The surface this nanobody covered was mostly loop: one stretch running into a cluster of acidic residues, a shorter one alongside, and hydrophobic side chains from the neighbouring helices. It belonged to our target, a PqqD family protein from Bacteria division WOR-3.

Target sequence: MENPLPQILAKDPRYKSEAYVFVHDALGYTWQRLEQRRHVTGRELLEGIKDLALKRYGQMAHAVLRSWGVRTTDDFGNLVFNLVDAGLLSKTEEDRIEDFHAVYDFDDAFVGSYDIGDSSRTE

Starting nanobody: QVQLVESGGGLVQAGGSLRLSCTASGRISSIYAIAWFRQAPGKEREFLATVDWDSGSTYYMDSVKGRFTISRDKGKNTVYLQMDSLKPEDTAVYYCTAALGRYSPYDYWGQGTQVTVSS

Folding the sequences together gives this model.
């Protein structure tokens, strides 16, 4: 199979190829942790993404994701659905992009949870 | 641990119809979805449509929506691709595939069946 990323990137220029590689890795990571054969939900994937990003990038996770164009959990939904349309991941109409909407805030998940010195940020 | 066998390919005139079948065997209870791909000579594989094995819910690429219909018959362990309004551009080897989970790769592939659409 040819590498489909150039076609995906041409069609949707919002995200760098590193974001798609990361999502692919996060799917594998999530499957291993949950040992699920059938149903890794969008929410379960997003939790695996959070854990893997913190494990790999630590306090830099938010900045790394932003550098790829990824600012919200909705952006992960867009990445997943682009992979589905390229035939790399399965889904049906029951698997909705709304499953990725506003599931967690990146400031809370990556910056706040890693670095709690936050008195100056809320104002 | 899932085997897939396609059938129903052949030669058809442009504007005609053809129904492909994909029969699954082995650990069928582990299947989440069955999909059809195609590959024309010298081109990349193209995802076309998928059906959820349990619910029958579907998903179609725009290139085939309205012309192709995917369905399944659990009693026969078979998935169909009904292809209508065929064009010469639909000429390809058609593959039946299976994924064992949502947001999972299609890891199981049939041998492929040739569809040739003549003008």
């Amino acid at each position: 199979m040819e590498n489909p990323l150039p076609q995906i990137l041409a069609k949707d220029p919002r995200y760098k190829s590193e974001a798609y590689v990361f999502v692919h890795d996060a799917l594998g990571y999530t499957w291993q942790r949950l040992e699920q054969r059938r149903h890794v939900t969008g929410r379960e994937l997003l939790e695996g993404i959070k854990d893997l990003a913190l494990k790999r990038y630590g306090q830099m996770a938010h900045a790394v994701l932003r550098s790829w164009g990824v600012r919200t959990t909705d952006d992960f939904g867009n990445l997943v659905f682009n992979l589905v349309d390229a035939g790399l991941l399965s889904k049906t109409e029951e698997d909705r992009i709304e499953d990725f909407h506003a599931v967690y805030d990146f400031d809370d998940a990556f910056v706040g949870s890693y670095d709690i010195g936050d008195s100056s940020r809320t104002e | 641990q899932v085997q897939l066998v396609e059938s129903g390919g052949g030669l058809v005139q442009a504007g005609g119809s053809l129904r492909l079948s994909c029969t699954a065997s082995g650990r069928i209870s582990s299947i989440y979805a069955i999909a059809w791909f195609r590959q024309a000579p010298g081109k990349e594989r193209e995802f076309l449509a998928t059906v959820d094995w349990d619910s029958g819910s579907t998903y179609y690429m725009d290139s085939v929506k309205g012309r192709f219909t995917i369905s399944r018959d659990k009693g026969k362990n078979t998935v169909y691709l009904q292809m209508d309004s065929l064009k010469p551009e639909d000429t390809a080897v058609y593959y039946c595939t299976a994924a064992l989970g949502r947001y999972s790769p299609y890891d199981y592939w049939g041998q492929g069946t040739q569809v040739t659409v003549s003008s």

All structures and outcomes here were computed, not measured, with each effect judged by comparing modelled interfaces. Numbering is sequential along each chain and follows no antibody convention.

At the start, the binder's CDR3 lay against target S90 and reached H39 and D95. CDR1 sat beside target R38 and H39, CDR2 spanned D85 to E94, and the framework covered G87. We will compare each step with the parent sequence, meaning the best design up to that point.

## Step 1: Y103L + P105E

With Y103L + P105E in CDR3, the nanobody was predicted to bind much more weakly. Binder Y103 had nestled among target V80, K91, D95 and F100, while P105 only grazed L88 and L89. The variant could not be placed reliably, and this pair alone could not tell us which substitution mattered.

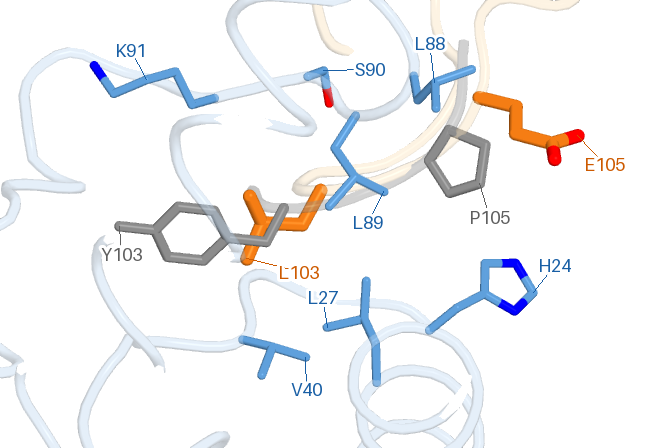
Y103L + P105E near target L27, L89 and S90, with old side chains in gray, new ones in orange and target residues in blue. In every panel, a dashed line is a polar contact in that particular model; the text goes by what most predictions agree on, which may be fewer bonds.

## Step 2: S55K + Y106T

S55K + Y106T also gave far weaker predicted binding. Binder S55, in CDR2, had hydrogen-bonded to target E94, and Y106, in CDR3, had rested on target S90. With no dependable model of the new complex, either change could have been responsible.

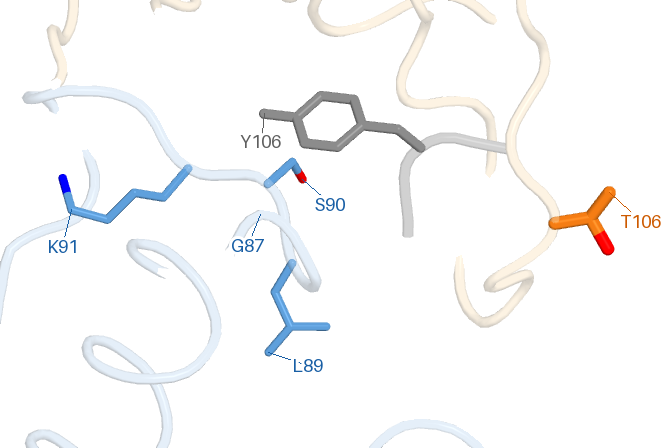
Y106T overlaid on the parent's pose, beside target G87, L89, S90 and K91.

## Step 3: Y106F

On its own, Y106F was predicted to weaken binding greatly, and it left the binder's position uncertain. Phenylalanine kept the ring that had lain against target S90, so the hydroxyl seemed to matter, although the contacts did not show why.

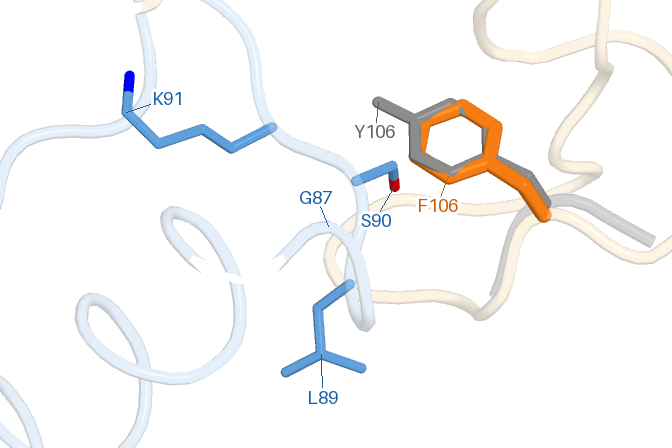
Y106F with target G87, L89, S90 and K91.

## Step 4: Y32I

Over in CDR1, Y32I produced a design expected to bind much more weakly. The tyrosine had leaned on target H39 and S90 and hydrogen-bonded to D95. No trustworthy pose emerged, but isoleucine's side chain could not have made that bond, and presumably nothing compensated.

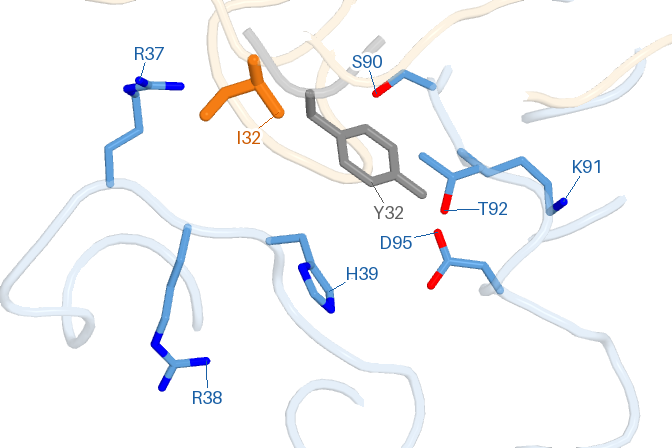
Y32I near target H39, S90 and D95.

## Step 5: T58I + Y59L

Predicted binding fell sharply with T58I + Y59L in CDR2. Binder T58 had bonded to target E93 backbone to backbone, whereas Y59 used its side chain to cover target V84, K91 and T92 and hydrogen-bonded to D85. That made the tyrosine the likelier loss, though there was no reliable structure to check.

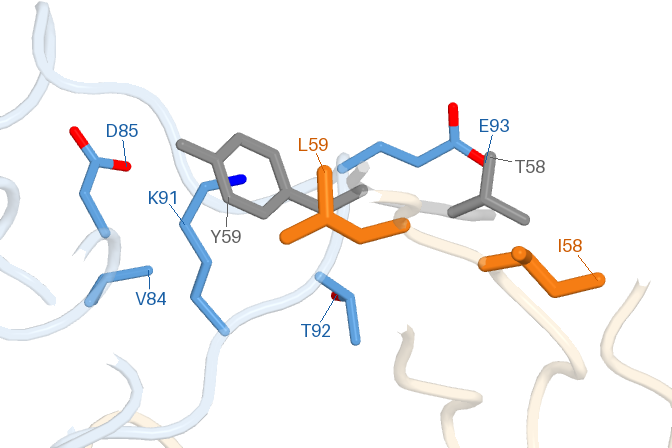
T58I + Y59L beside target V84, D85, K91, T92 and E93.

## Step 6: Y32V + P105M

The Y32V + P105M variant was computed to bind far more weakly, with no settled placement. Valine lacked the hydroxyl that binder Y32 had offered target D95, and methionine replaced a proline that may have shaped CDR3. Their effects could not be separated.

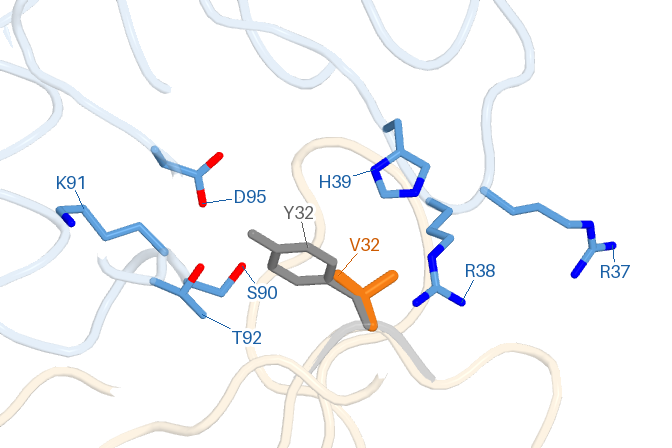
Y32V superimposed on the parent's pose, near target H39, S90 and D95.

## Step 7: S104G

S104G in CDR3 made modelled binding much weaker. The serine had touched target W31 and formed backbone hydrogen bonds with S90. Glycine could in principle have kept those bonds, so the absence of a clear pose perhaps reflected a floppier loop.

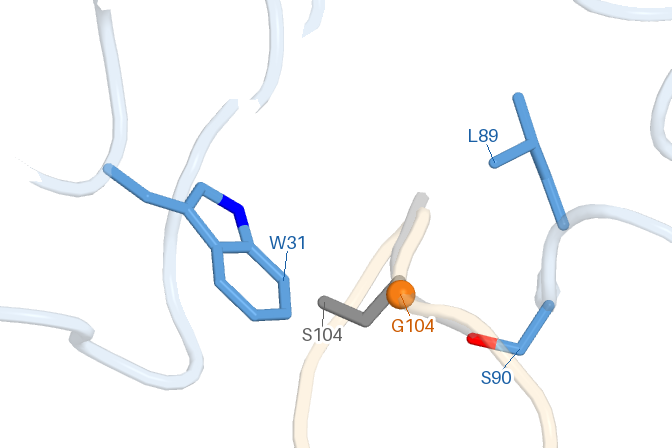
S104G with target W31, L89 and S90.

## Step 8: Y59F

The single substitution Y59F was predicted to bind much more weakly, and its complex was poorly defined. The ring remained, but the hydroxyl able to bond with target D85 was gone. This suggested that a hydrophobic side chain was not enough here, consistent with step 5.

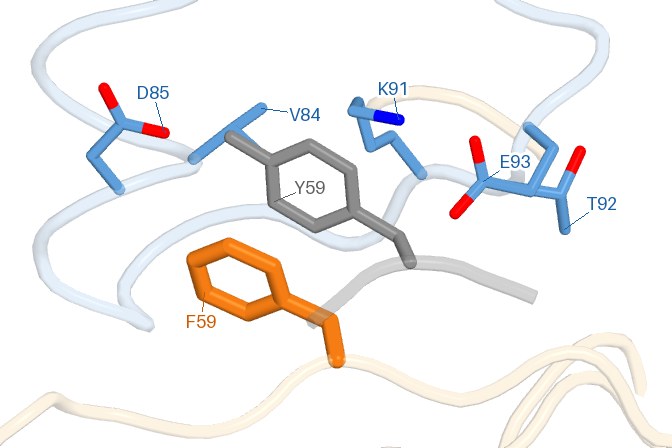
Y59F near target V84, D85 and K91.

## Step 9: R102S

Back in CDR3, R102S brought a large drop in predicted binding. The arginine had stretched along target H39, V40 and T41 and formed a salt bridge with D95. Serine was probably too short to span that site, though the variant gave no firm pose to inspect.

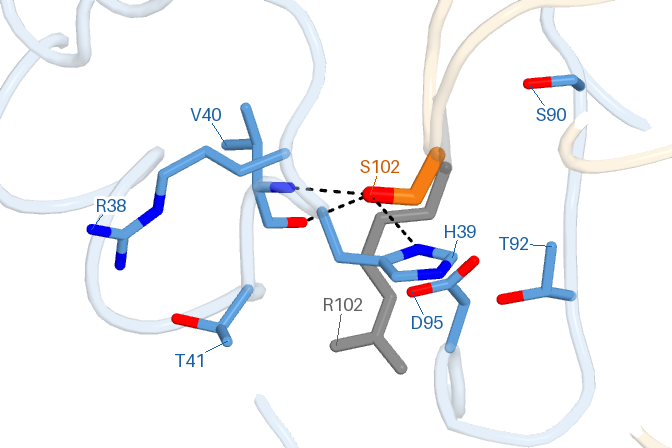
R102S among target H39, V40, T41 and D95.

## Step 10: Y103V

Far weaker binding was also predicted for Y103V, again without a credible placement. A small, branched valine probably could not reach target V80 and F100 as tyrosine had. It may also have disturbed the backbone pairing with target S90.

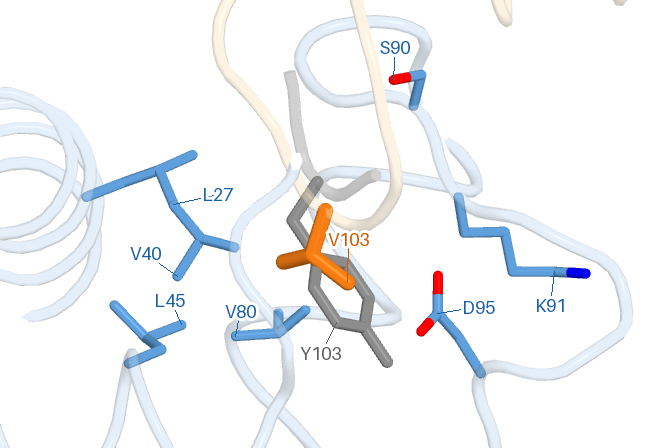
Y103V near target L27, V80, S90 and K91.

## Step 11: R102F

With R102F, the nanobody was expected to bind much more weakly and could not be positioned with confidence. Phenylalanine supplied the bulk that serine had lacked, but no polar group for target D95. Size alone apparently did not satisfy this site.

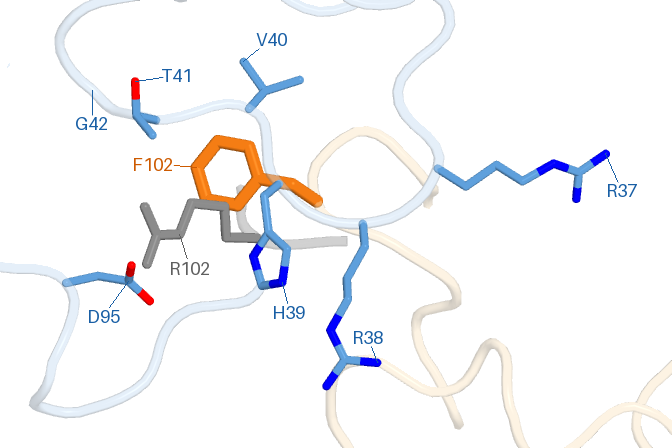
R102F laid onto the parent's pose, beside target H39, V40, T41 and D95.

## Step 12: V51I + T58K

The CDR2 pair V51I + T58K was predicted to bind more weakly, though the loss was less severe than the earlier ones. Binder position 51 still only brushed target T92, and K58 kept the backbone hydrogen bond to target E93. These unchanged contacts did not explain the decline.

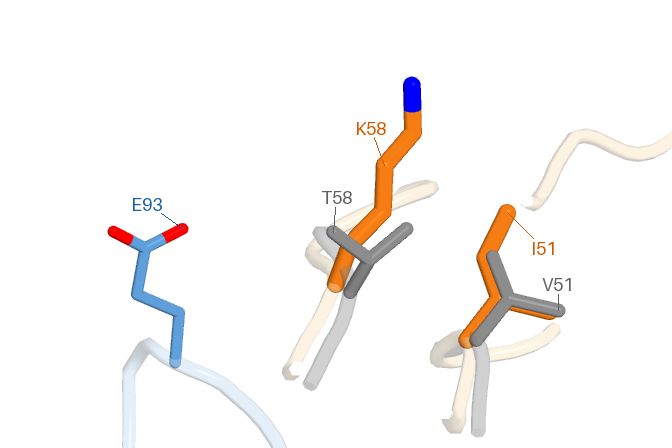
V51I + T58K with target E93.

## Step 13: S57N + S104N

S57N + S104N greatly weakened computed binding and left the pose unresolved. Binder S57, in CDR2, had hydrogen-bonded to target E94, while S104 had sat against target W31 and S90. Asparagine, polar but larger, may have crowded either site.

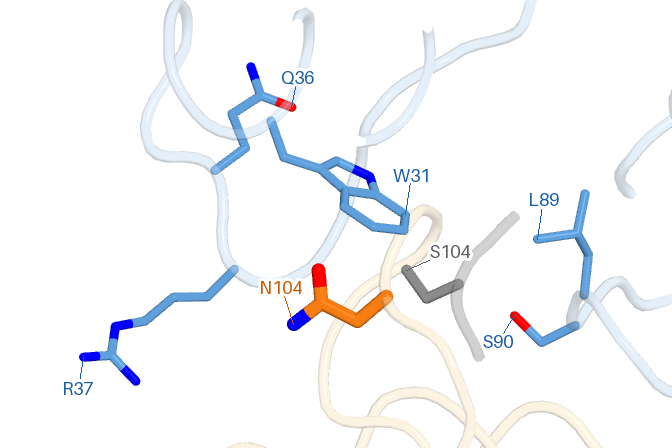
S104N overlaid on the parent's pose, near target W31, L89 and S90.

## Step 14: I31W + R102Y

Combining I31W + R102Y gave a design predicted to bind far more weakly, with no convincing complex. Binder I31, in CDR1, had bonded through its backbone to target R38. Tyrosine at 102 gave up the salt bridge to target D95, as phenylalanine had, but the bulky tryptophan could also have contributed.

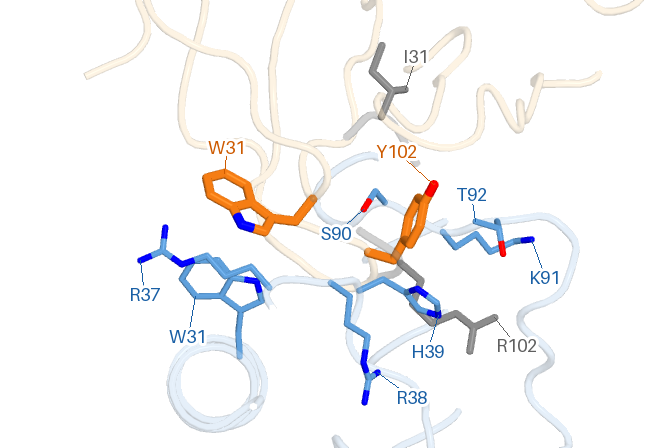
I31W + R102Y near target R37, R38, H39 and S90.

## Step 15: D52E

D52E in CDR2 left predicted binding essentially unchanged, so the starting design remained the parent sequence. The aspartate had pressed on target T92, close to the like charge of E94. Glutamate avoided that close approach but stayed negative and only skimmed T92. Elsewhere, binder S104 lost contact with target W31.

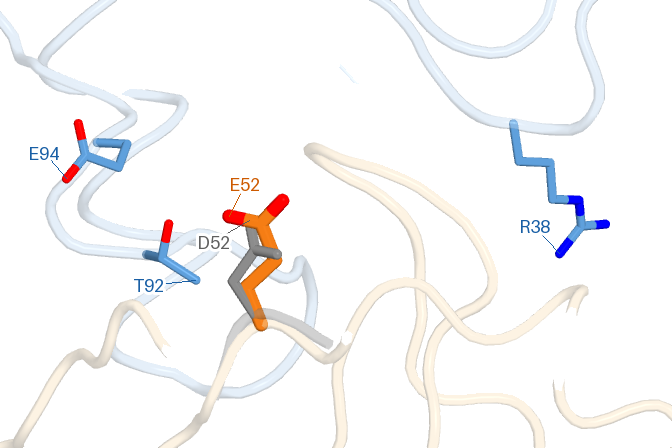
D52E with target R38, T92 and E94.

## Step 16: D52S

The D52S variant was predicted to bind more tightly, and it became the parent sequence. Like glutamate, serine hardly touched target T92, but it removed the negative charge altogether, which probably suited the acidic stretch around target E94. A new salt bridge between binder D107 and target R38 may have helped too.

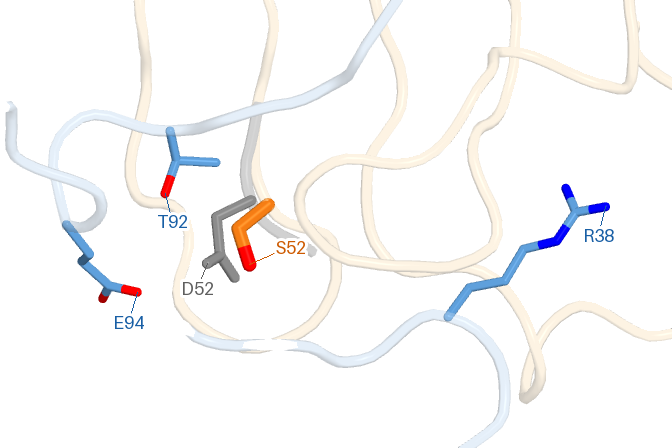
D52S with target R38, T92 and E94.

## Step 17: Y103L

Added to the new parent sequence, Y103L was predicted to bind much more weakly and was not kept. Leucine preserved the backbone bonds to target S90 but lost the packing against V80, K91, D95 and F100. Nearby contacts shifted as well, with binder Y32 trading its hydrogen bond from target D95 to T92. Together with the valine result, this suggested that the site needed tyrosine's reach as well as the backbone pairing.

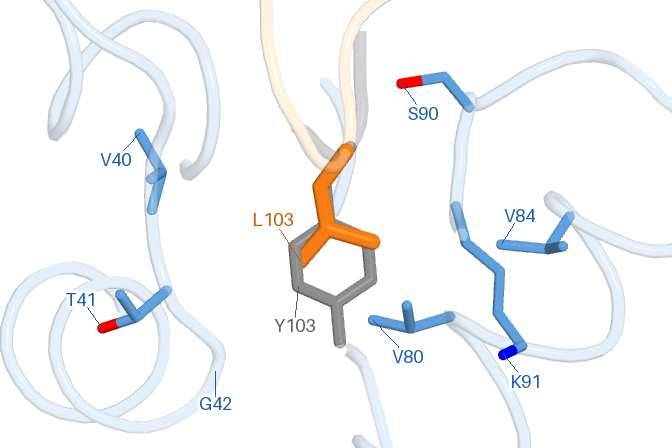
Y103L among target V40, V80, V84, S90 and K91.

## Step 18: Y32A + R102N

With Y32A + R102N on top of D52S, the nanobody was predicted to bind much more tightly, and both substitutions were kept. Binder A32 gave up the tyrosine's contacts with target H39 and D95 and merely grazed T92. Binder N102 lost the salt bridge to target D95 and a backbone bond to R38, but it hydrogen-bonded to H39, D95 and the backbone of V40. CDR2 also rearranged: S52 and S55 gained hydrogen bonds to target E93, while the E94 contacts of S55 and S57 and the backbone bond of T58 disappeared.

Every earlier variant at 32 or 102 had fared badly, so how do we read this? Perhaps alanine made room for asparagine to take over the tyrosine's partners. Neither substitution was tried alone, however, so the credit belonged to the pair.

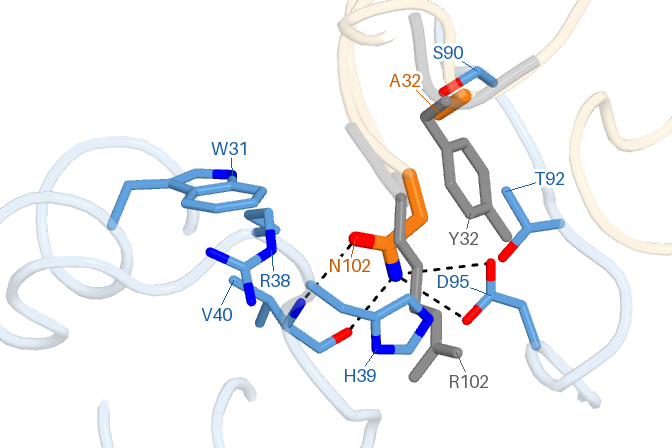
Y32A + R102N among target H39, V40, T92 and D95.

## What this target wanted

The best design overall was Y32A + D52S + R102N, which had a confidently modelled interface and was predicted to bind far more tightly than the start.

Final nanobody: QVQLVESGGGLVQAGGSLRLSCTASGRISSIAAIAWFRQAPGKEREFLATVSWDSGSTYYMDSVKGRFTISRDKGKNTVYLQMDSLKPEDTAVYYCTAALGNYSPYDYWGQGTQVTVSS

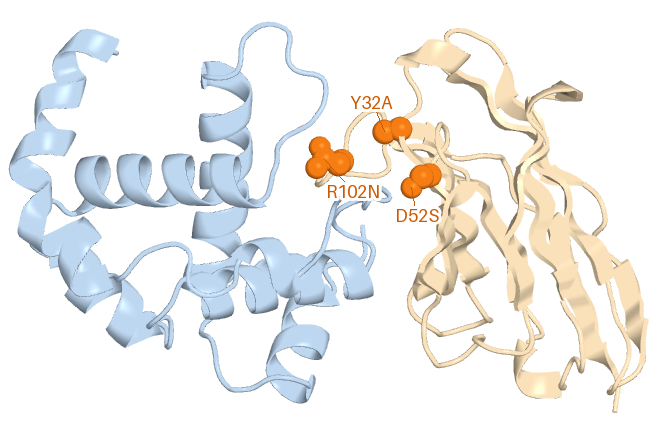
The whole final complex, with the target in pale blue, the binder in pale orange and the side chains that differ from the start as orange spheres.

The predictions favored a CDR3 whose backbone paired with target S90, with binder Y103 reaching into the hydrophobic patch of target L27, V80, F81 and V84. They also favored keeping serine at binder position 104 and tyrosine at 59 and 106, with Y59 hydrogen-bonded to target D85. Facing the target's acidic loop, they preferred a small, neutral serine at 52, and a hydrogen-bonding asparagine at 102 together with alanine at 32.

The changes to avoid, by these predictions, were aliphatic replacements at 103, loss of the hydroxyl at 59 or 106, glycine at 104, serine or an aromatic ring at 102, and branched hydrophobic residues at 32 alongside the original R102.